The target is a radical SAM protein from Proteiniclasticum: MPKYKKIYMEITSACNLSCSFCPEIKRPKSFLSVEEFERRLQEIRPYTDYIYLHVKGEPLLHPALEKLLDLCMENKIQVNLTTNGTLLSKHQEMLLRKPALRQVNFSLHSLDGNEEERDKGSYMRTILDFAKEASQKGRPIVSLRFWNIDPSDLLSLDARKNRALLEMIEEEFHLDHPILEKVQPGRGLKLAEGIYINQDHEF

The starting design is an 85-residue minibinder: MSLANDFPIIIVEEDPDDPDLLRVRAIFYRKEGEEEDEDEEEDNRIIAEAVSEVRVPEDASEEQLEREIERVYEEALRQIEERRQ

Co-folded model of the target and the binder:
């Protein structure tokens, strides 16, 4: 059976962040209906084992996300969920209960353009707690994605912002090395069973 | 005339002759609740397709592909809007 490399089924154009690295005109906020989502699942089922739910929007804003994940299970399609993580505390218990949820990717660099007086420690604590609970349950896989530091510009503002986040992660997992010494382009670094950190690269 | 609230399905395929070359295809459907032909026995709600190719270096992250998908998505929307004019 032919399989595509990846399939994305965007479920919303809404996002709760205004990112400086993504300052583009957005379409009106809207949500894909449950009925249309199910139709699309049935069409793509022969061609993939899993899907992504995003392109531009934040999936955790979809008011029927739980139902959408239930439909994925009913149709034997797994989900890789990519999220900025800022709404995680409202959804974490639900997400941990969903058998269809294969992987959650947290885009840690999404806060760079939204530098509020927000406590980055509380944000990271919530994400790390989710990741450890997922690891104990055996699913979903959790990937932490961060903005890669350009080796040719070690004094950049982005390199400095990433350092604090990476240090929190290094302490949390008791690493005996800086993440940047071991993380592999494209492959990332395993932090614990079912928990990975992957770097994003700005080209 | 406003931009439709239709959401595409994005399909990524590897080029058969060059696995580092990815084809990103956006398939747009007619907005839910818009006029439907009662004689439609097939799902002919597809209103447009857009395609682009992107080279993802062996050491690039999946996030680079995702940003390219966003770019293809925006370009496809612009093309669809231009056709409606």
């Amino acid at each position: 059976m032919p399989k595509y490399k990846k399939i994305y089924m965007e479920i919303t154009s809404a996002c709760n962040l205004s990112c400086s690295f993504c300052p583009e005109i957005k379409r009106p906020k809207s949500f894909l209906s449950v009925e249309e989502f199910e139709r699309r699942l049935q069409e793509i089922r022969p061609y993939t084992d899993y899907i992504y739910l995003h392109v531009k929007g934040e999936p955790l804003l979809h008011p029927a996300l739980e139902k959408l994940l239930d439909l994925c299970m009913e149709n034997k399609i797994q989900v890789n969920l990519t999220t900025n993580g800022t709404l995680l505390s409202k959804h974490q218990e639900m997400l941990l209960r969903k058998p269809a949820l294969r992987q959650v990717n947290f885009s840690l660099h999404s806060l760079d353009g939204n530098e509020e007086e927000r406590d980055k420690g509380s944000y990271m604590r919530t994400i790390l707690d989710f990741a450890k609970e997922a690891s104990q349950k055996g699913r979903p896989i959790v990937s932490l994605r961060f903005w890669n530091i350009d080796p040719s510009d070690l004094l950049s503002l982005d390199a400095r912002k990433n350092r604090a986040l990476l240090e929190m992660i290094e302490e949390e997992f008791h690493l005996d090395h800086p993440i940047l010494e071991k993380v592999q382009p494209g492959r990332g670094l395993k932090l614990a069973e079912g928990i990975y950190i992957n770097q994003d690269h700005e080209f | 005339m406003s931009l439709a609230n239709d959401f595409p399905i994005i399909i990524v395929e590897e080029d058969p002759d060059d696995p580092d070359l990815l084809r990103v295809r956006a398939i747009f459907y007619r907005k839910e609740g818009e006029e439907e032909d009662e004689d439609e026995e097939e799902d002919n709600r597809i209103i447009a397709e857009a395609v682009s190719e992107v080279r993802v270096p062996e050491d690039a992250s999946e996030e680079q592909l995702e940003r390219e998908i966003e770019r293809v998505y925006e370009e496809a929307l612009r093309q669809i809007e231009e056709r409606r004019q």

The binder's first strand pairs with a target strand running through Lys5, Lys6 and Tyr8. Its helix lies against the target's Tyr8, Arg27, Val55 and Lys56, near Arg145. All structures and binding effects here are computed, not measured.

## Candidate 1: Positions 6 and 62

D6V/E62D raises predicted affinity. On the first strand, Val6 keeps the backbone hydrogen bond to target Arg27. In the helix, the shorter Asp62 retains a salt bridge to target Lys6 but loses the one to Arg145. Binder Ala4 and Glu63 newly reach target Pro28 and Trp147, respectively, which may help. Both mutations enter the running best.

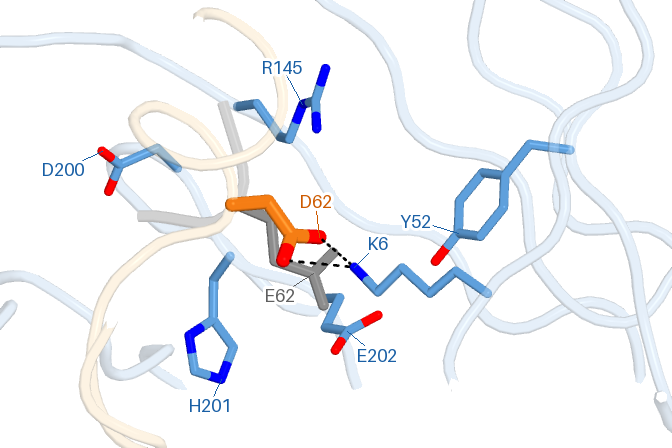
E62D near target Lys6 and Arg145, with the old side chain gray, the new one orange and target residues blue. In every panel, a dashed line is a polar contact in that particular model; the text goes by what most predictions agree on, which may be fewer bonds.

## Candidate 2: Both strands and the helix

With P8A/Y29R/L77W, predicted affinity is higher. Ala8 makes a backbone hydrogen bond to target Glu10, which proline, lacking an amide hydrogen, could not donate. On the second strand, Tyr29 only grazed target Arg40; Arg29 lies against it, despite their like charges, and forms a salt bridge with Glu43. The broad Trp77 ring extends leucine's contact with target Arg27 to Ile25 and Pro28. Any of these could contribute, and all are carried forward.

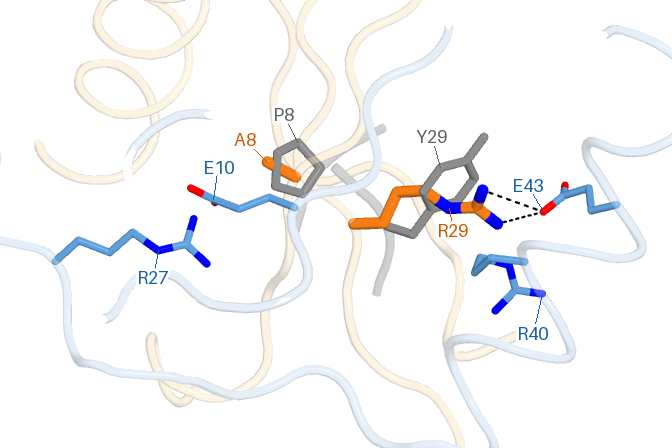
P8A and Y29R with target Glu10, Arg27, Arg40 and Glu43.

## Candidate 3: Shorter side chains

I10V/I69V/E74D leaves predicted affinity about the same. Both valines still touch target Tyr8, though Val10 loses Val55. Asp74 has less contact with target Lys56 but keeps the salt bridge. The trimming seems tolerable, and the running best stays.

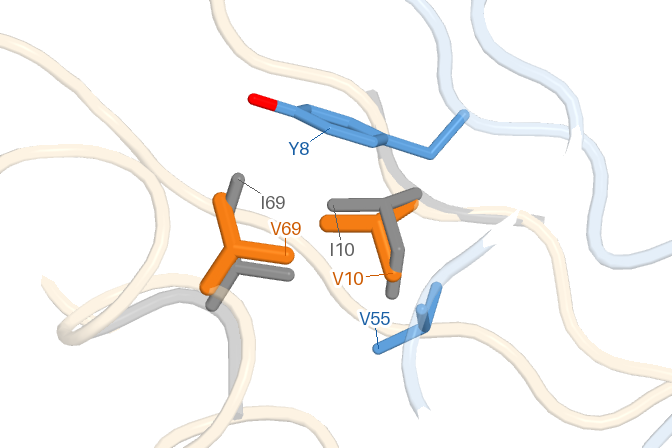
I10V and I69V beside target Tyr8 and Val55.

## Candidate 4: Rearranging charges

Predicted affinity is essentially unchanged by E14Q/R29W/E32R. Gln14 gives up the salt bridge to target Lys5, and the loop residue Arg32 loses glutamate's bridges to target Arg39 and Arg40. Trp29 trades the Glu43 bridge for a place against target Leu32, Glu36 and Arg40, so new packing may offset lost charge pairs. The mutations are dropped.

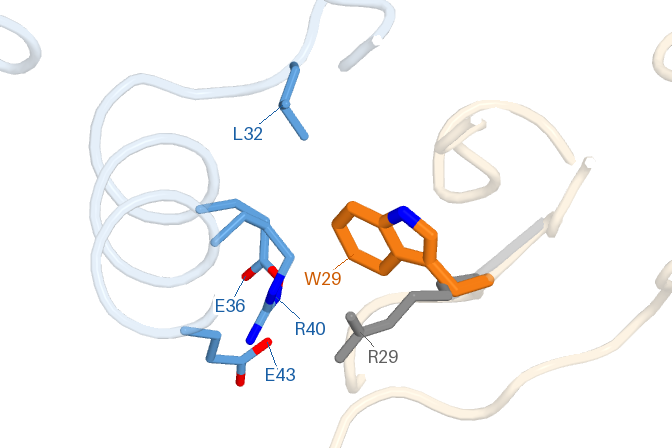
R29W among target Leu32, Glu36, Arg40 and Glu43.

## Candidate 5: Positions 11, 28 and 32

I11T/F28L/E32I makes little difference to predicted affinity and is not kept. Thr11 still meets target Tyr4, while Leu28 loses phenylalanine's contact with target Arg27. Ile32 cannot form salt bridges, but binder Glu42 takes over those to target Arg39 and Arg40, perhaps compensating.

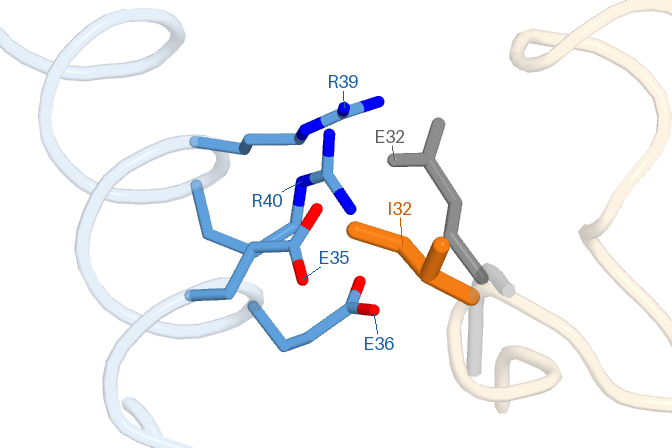
E32I near target Glu36, Arg39 and Arg40.

## Candidate 6: The loop after the second strand

For K31A/E32P, predicted affinity holds level. The hydrogen bond from Lys31 to the backbone of target Phe31 disappears, as do Glu32's salt bridges, and both new residues rest against target Glu36. These polar contacts appear dispensable, perhaps because water competes for them. Neither mutation is retained.

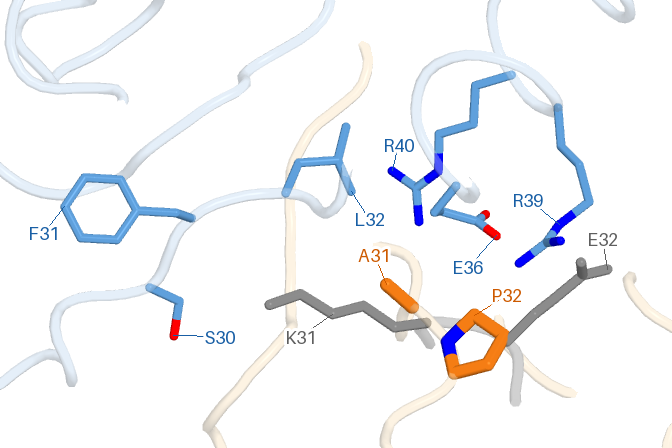
K31A and E32P near target Phe31, Glu36, Arg39 and Arg40.

## Candidate 7: Positions 8, 10 and 77

A8H/I10L/W77D gives much lower predicted affinity and is discarded. His8 still hydrogen-bonds to target Glu10, but no longer backbone to backbone. Leu10 stays paired with target Tyr8 and loses Val55. Asp77 gains a salt bridge to target Arg27 while surrendering the ring's coverage of Ile25, Arg27 and Pro28. Weaker strand pairing and lost packing are plausible causes, though they cannot be separated here.

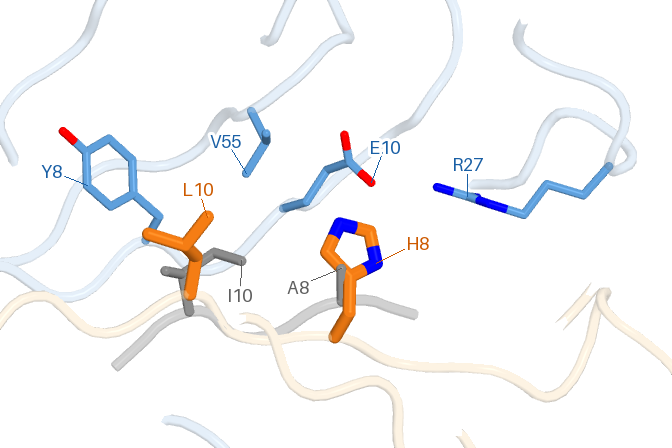
A8H and I10L with target Tyr8, Glu10, Arg27 and Val55.

## Candidate 8: Positions 10, 14 and 73

Under I10K/E14L/Y73W, predicted affinity hardly moves. Lys10 preserves contact with target Tyr8 and Val55, presumably through its long hydrocarbon stem. Leu14 exchanges the salt bridge to target Lys5 for backbone pairing with Lys3. Trp73 stays against target Val55 and Lys56 but loses tyrosine's hydrogen bonds to Glu10 and Arg27. The binder also shifts, blurring individual effects, and the running best stands.

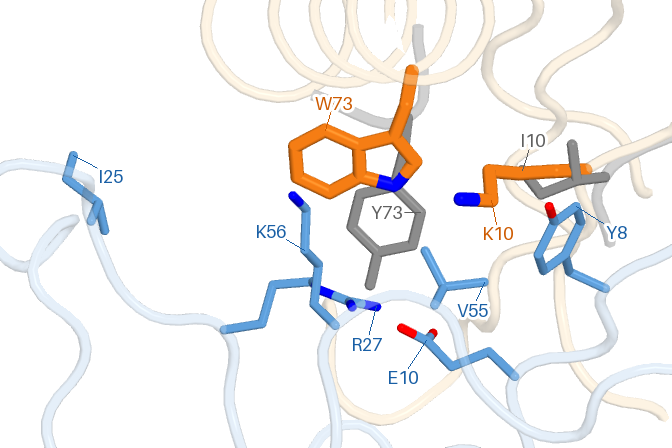
I10K and Y73W near target Tyr8, Glu10, Arg27, Val55 and Lys56.

## Candidate 9: Two tyrosines

K31Y/E81Y yields similar predicted affinity and is set aside. Tyr31 replaces the hydrogen bond to target Phe31 with ring contacts to Leu32, Glu36 and Arg40. Tyr81 reaches target Ile25, where glutamate only brushed Lys26. Binder Phe7 meanwhile leaves target Glu36 and Arg40, so contact may simply be redistributed.

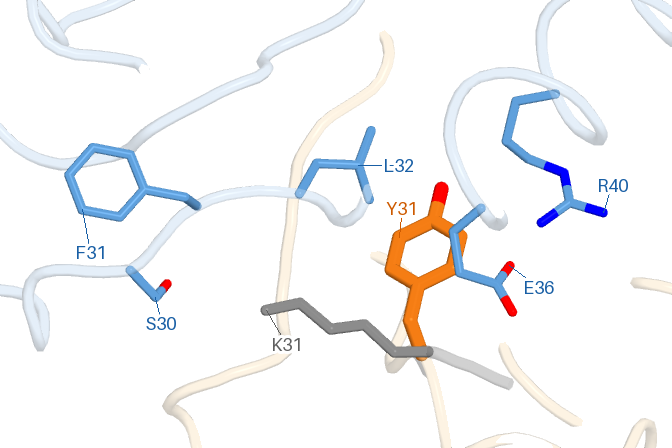
K31Y beside target Phe31, Leu32, Glu36 and Arg40.

## Candidate 10: Positions 6, 59 and 65

Predicted affinity is lower with V6A/D59I/L65Y. Ala6 keeps the backbone bond to target Arg27, the loop position 59 remains at the fringe, and the helix's Tyr65 touches target Lys6 as leucine did. The contacts do not explain the decline, and the mutations go no further.

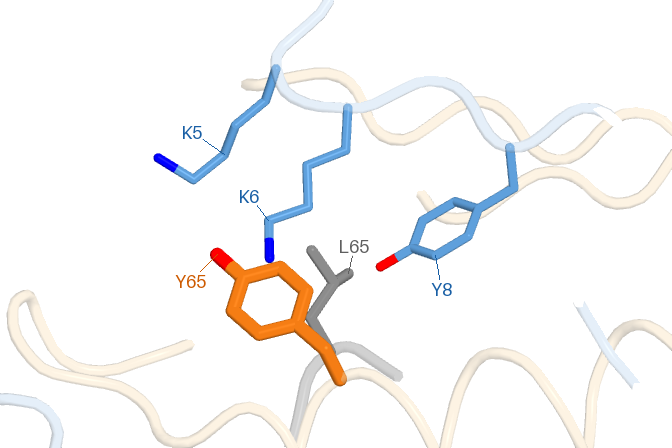
L65Y near target Lys5, Lys6 and Tyr8.

## Candidate 11: Loop and helix

K31A/E32Y/E63A neither raises nor lowers predicted affinity appreciably. Ala31 again swaps its bond to target Phe31 for contact with Glu36, and Tyr32 only skims the surface where glutamate made salt bridges. Ala63 touches target Asp200, whereas Glu63 had no stable partner. The loop again looks permissive, and nothing is adopted.

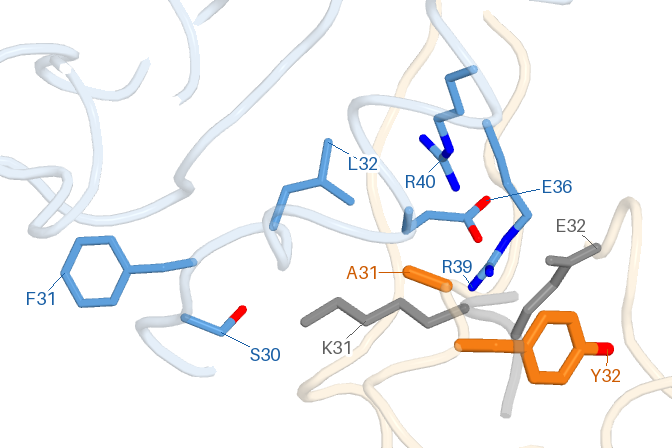
K31A and E32Y near target Phe31, Glu36, Arg39 and Arg40.

## Candidate 12: Positions 14 and 28

E14I/F28W lowers predicted affinity and is not kept. Ile14 touches target Lys5 without a salt bridge, and Trp28 meets target Arg27 as phenylalanine did. Binder Trp77 loses target Pro28. Both losses also occur in candidates that hold level, so the cause is unclear.

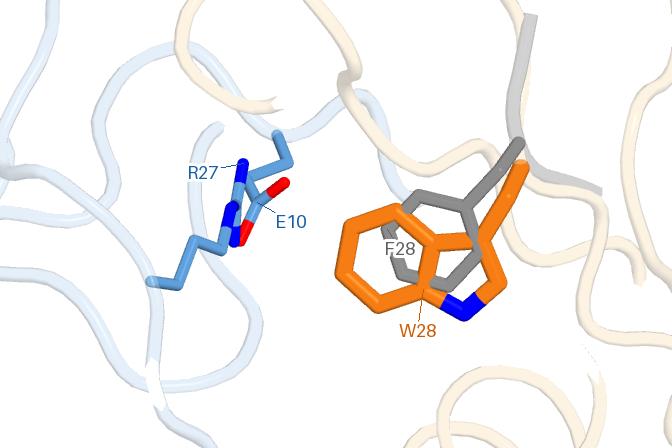
F28W beside target Glu10 and Arg27.

## Candidate 13: Positions 9 and 66

With I9M/E66D, predicted affinity stays much as it was. Binder Met9 settles against the target's own Met9, which isoleucine only grazed. Asp66 preserves the salt bridge to target Arg145 but sits near the like-charged Asp200. Small gains and costs may cancel, and the running best remains.

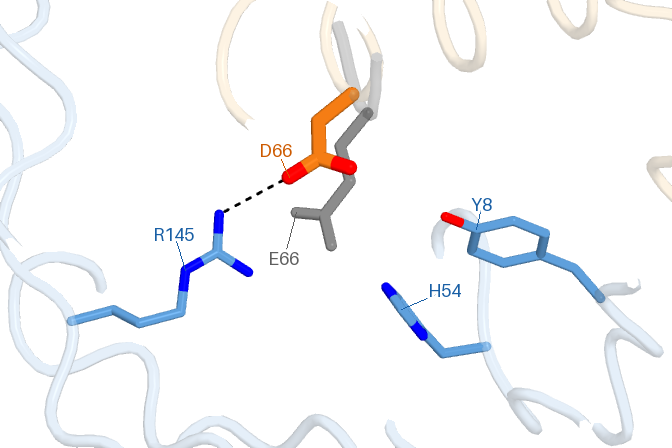
E66D near target Tyr8, His54 and Arg145.

## Candidate 14: Positions 10, 14 and 74

The predicted affinity of I10L/E14I/E74K is lower, and it is dropped. Leu10 maintains its contacts with target Tyr8 and Val55, while Ile14 again lacks the bridge to target Lys5. Lys74 loses target Lys56, as expected when an acid turns positive. That reversal is a reasonable suspect, but each of the other mutations also appears in an earlier decline.

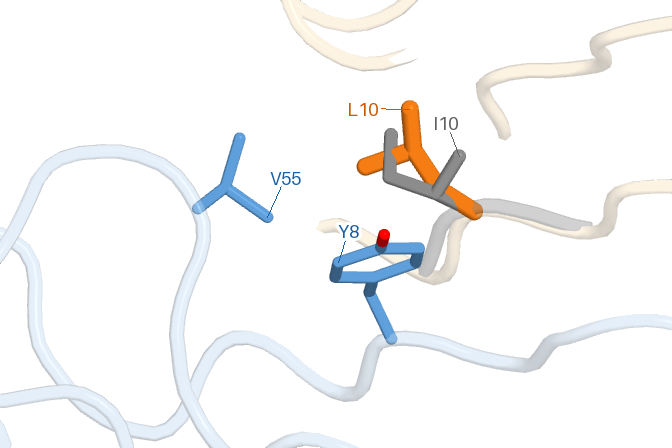
I10L against target Tyr8 and Val55.

## Candidate 15: Positions 10, 14 and 62

I10V/E14A/D62E produces no clear change in predicted affinity and is not adopted. Val10 keeps target Tyr8 but loses Val55, and Ala14 scarcely reaches target Lys5. The restored Glu62 holds the bridge to target Lys6 and adds contact with Asp200, near the like-charged Glu202. Either acid seems acceptable here.

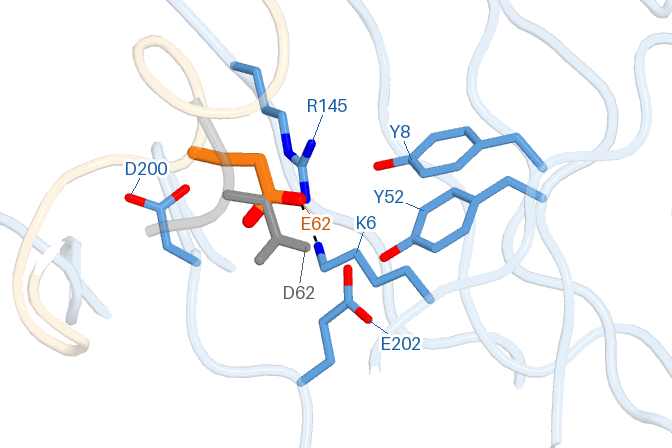
D62E near target Lys6, Arg145, Asp200 and Glu202.

## What this target wants

The best design overall is candidate 2, carrying D6V/P8A/Y29R/E62D/L77W, with higher predicted affinity than the start: MSLANVFAIIIVEEDPDDPDLLRVRAIFRRKEGEEEDEDEEEDNRIIAEAVSEVRVPEDASDEQLEREIERVYEEAWRQIEERRQ

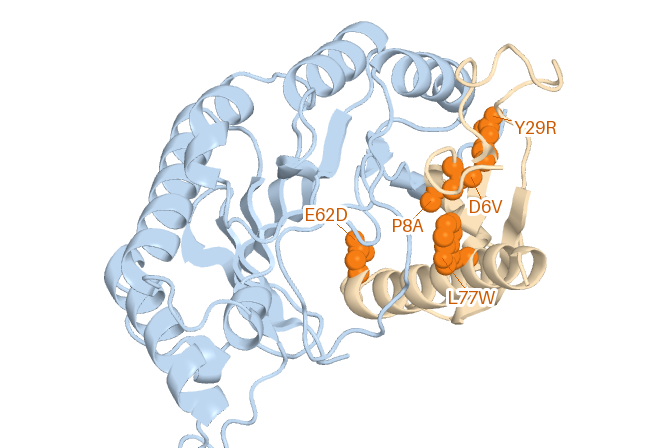
The final complex, target pale blue and binder pale orange, with side chains that differ from the start as orange spheres.

The predictions favor a binder strand that pairs through positions 8, 10 and 12 with target Glu10, Tyr8, Lys6 and Lys5. Alanine suits position 8, while position 10 accepts isoleucine, valine or lysine. Along the helix, they favor hydrophobic residues at 65 and 69 against target Lys6 and Tyr8, an aromatic at 73 against Val55 and Lys56, and tryptophan at 77 over Ile25, Arg27 and Pro28. Acids at 62, 66 and 74 complement target Lys6, Arg145 and Lys56. Binder position 29 accommodates arginine or tryptophan, and the loop at 31 and 32 tolerates varied chemistry.

Since mutations always come in groups, the warnings are tentative. The predictions disfavor the His8/Leu10/Asp77 combination most strongly. They also argue for caution with Lys74, Ile14, Leu10, Trp28 and the Ala6/Ile59/Tyr65 set, all of which appear only in designs with lower predicted affinity.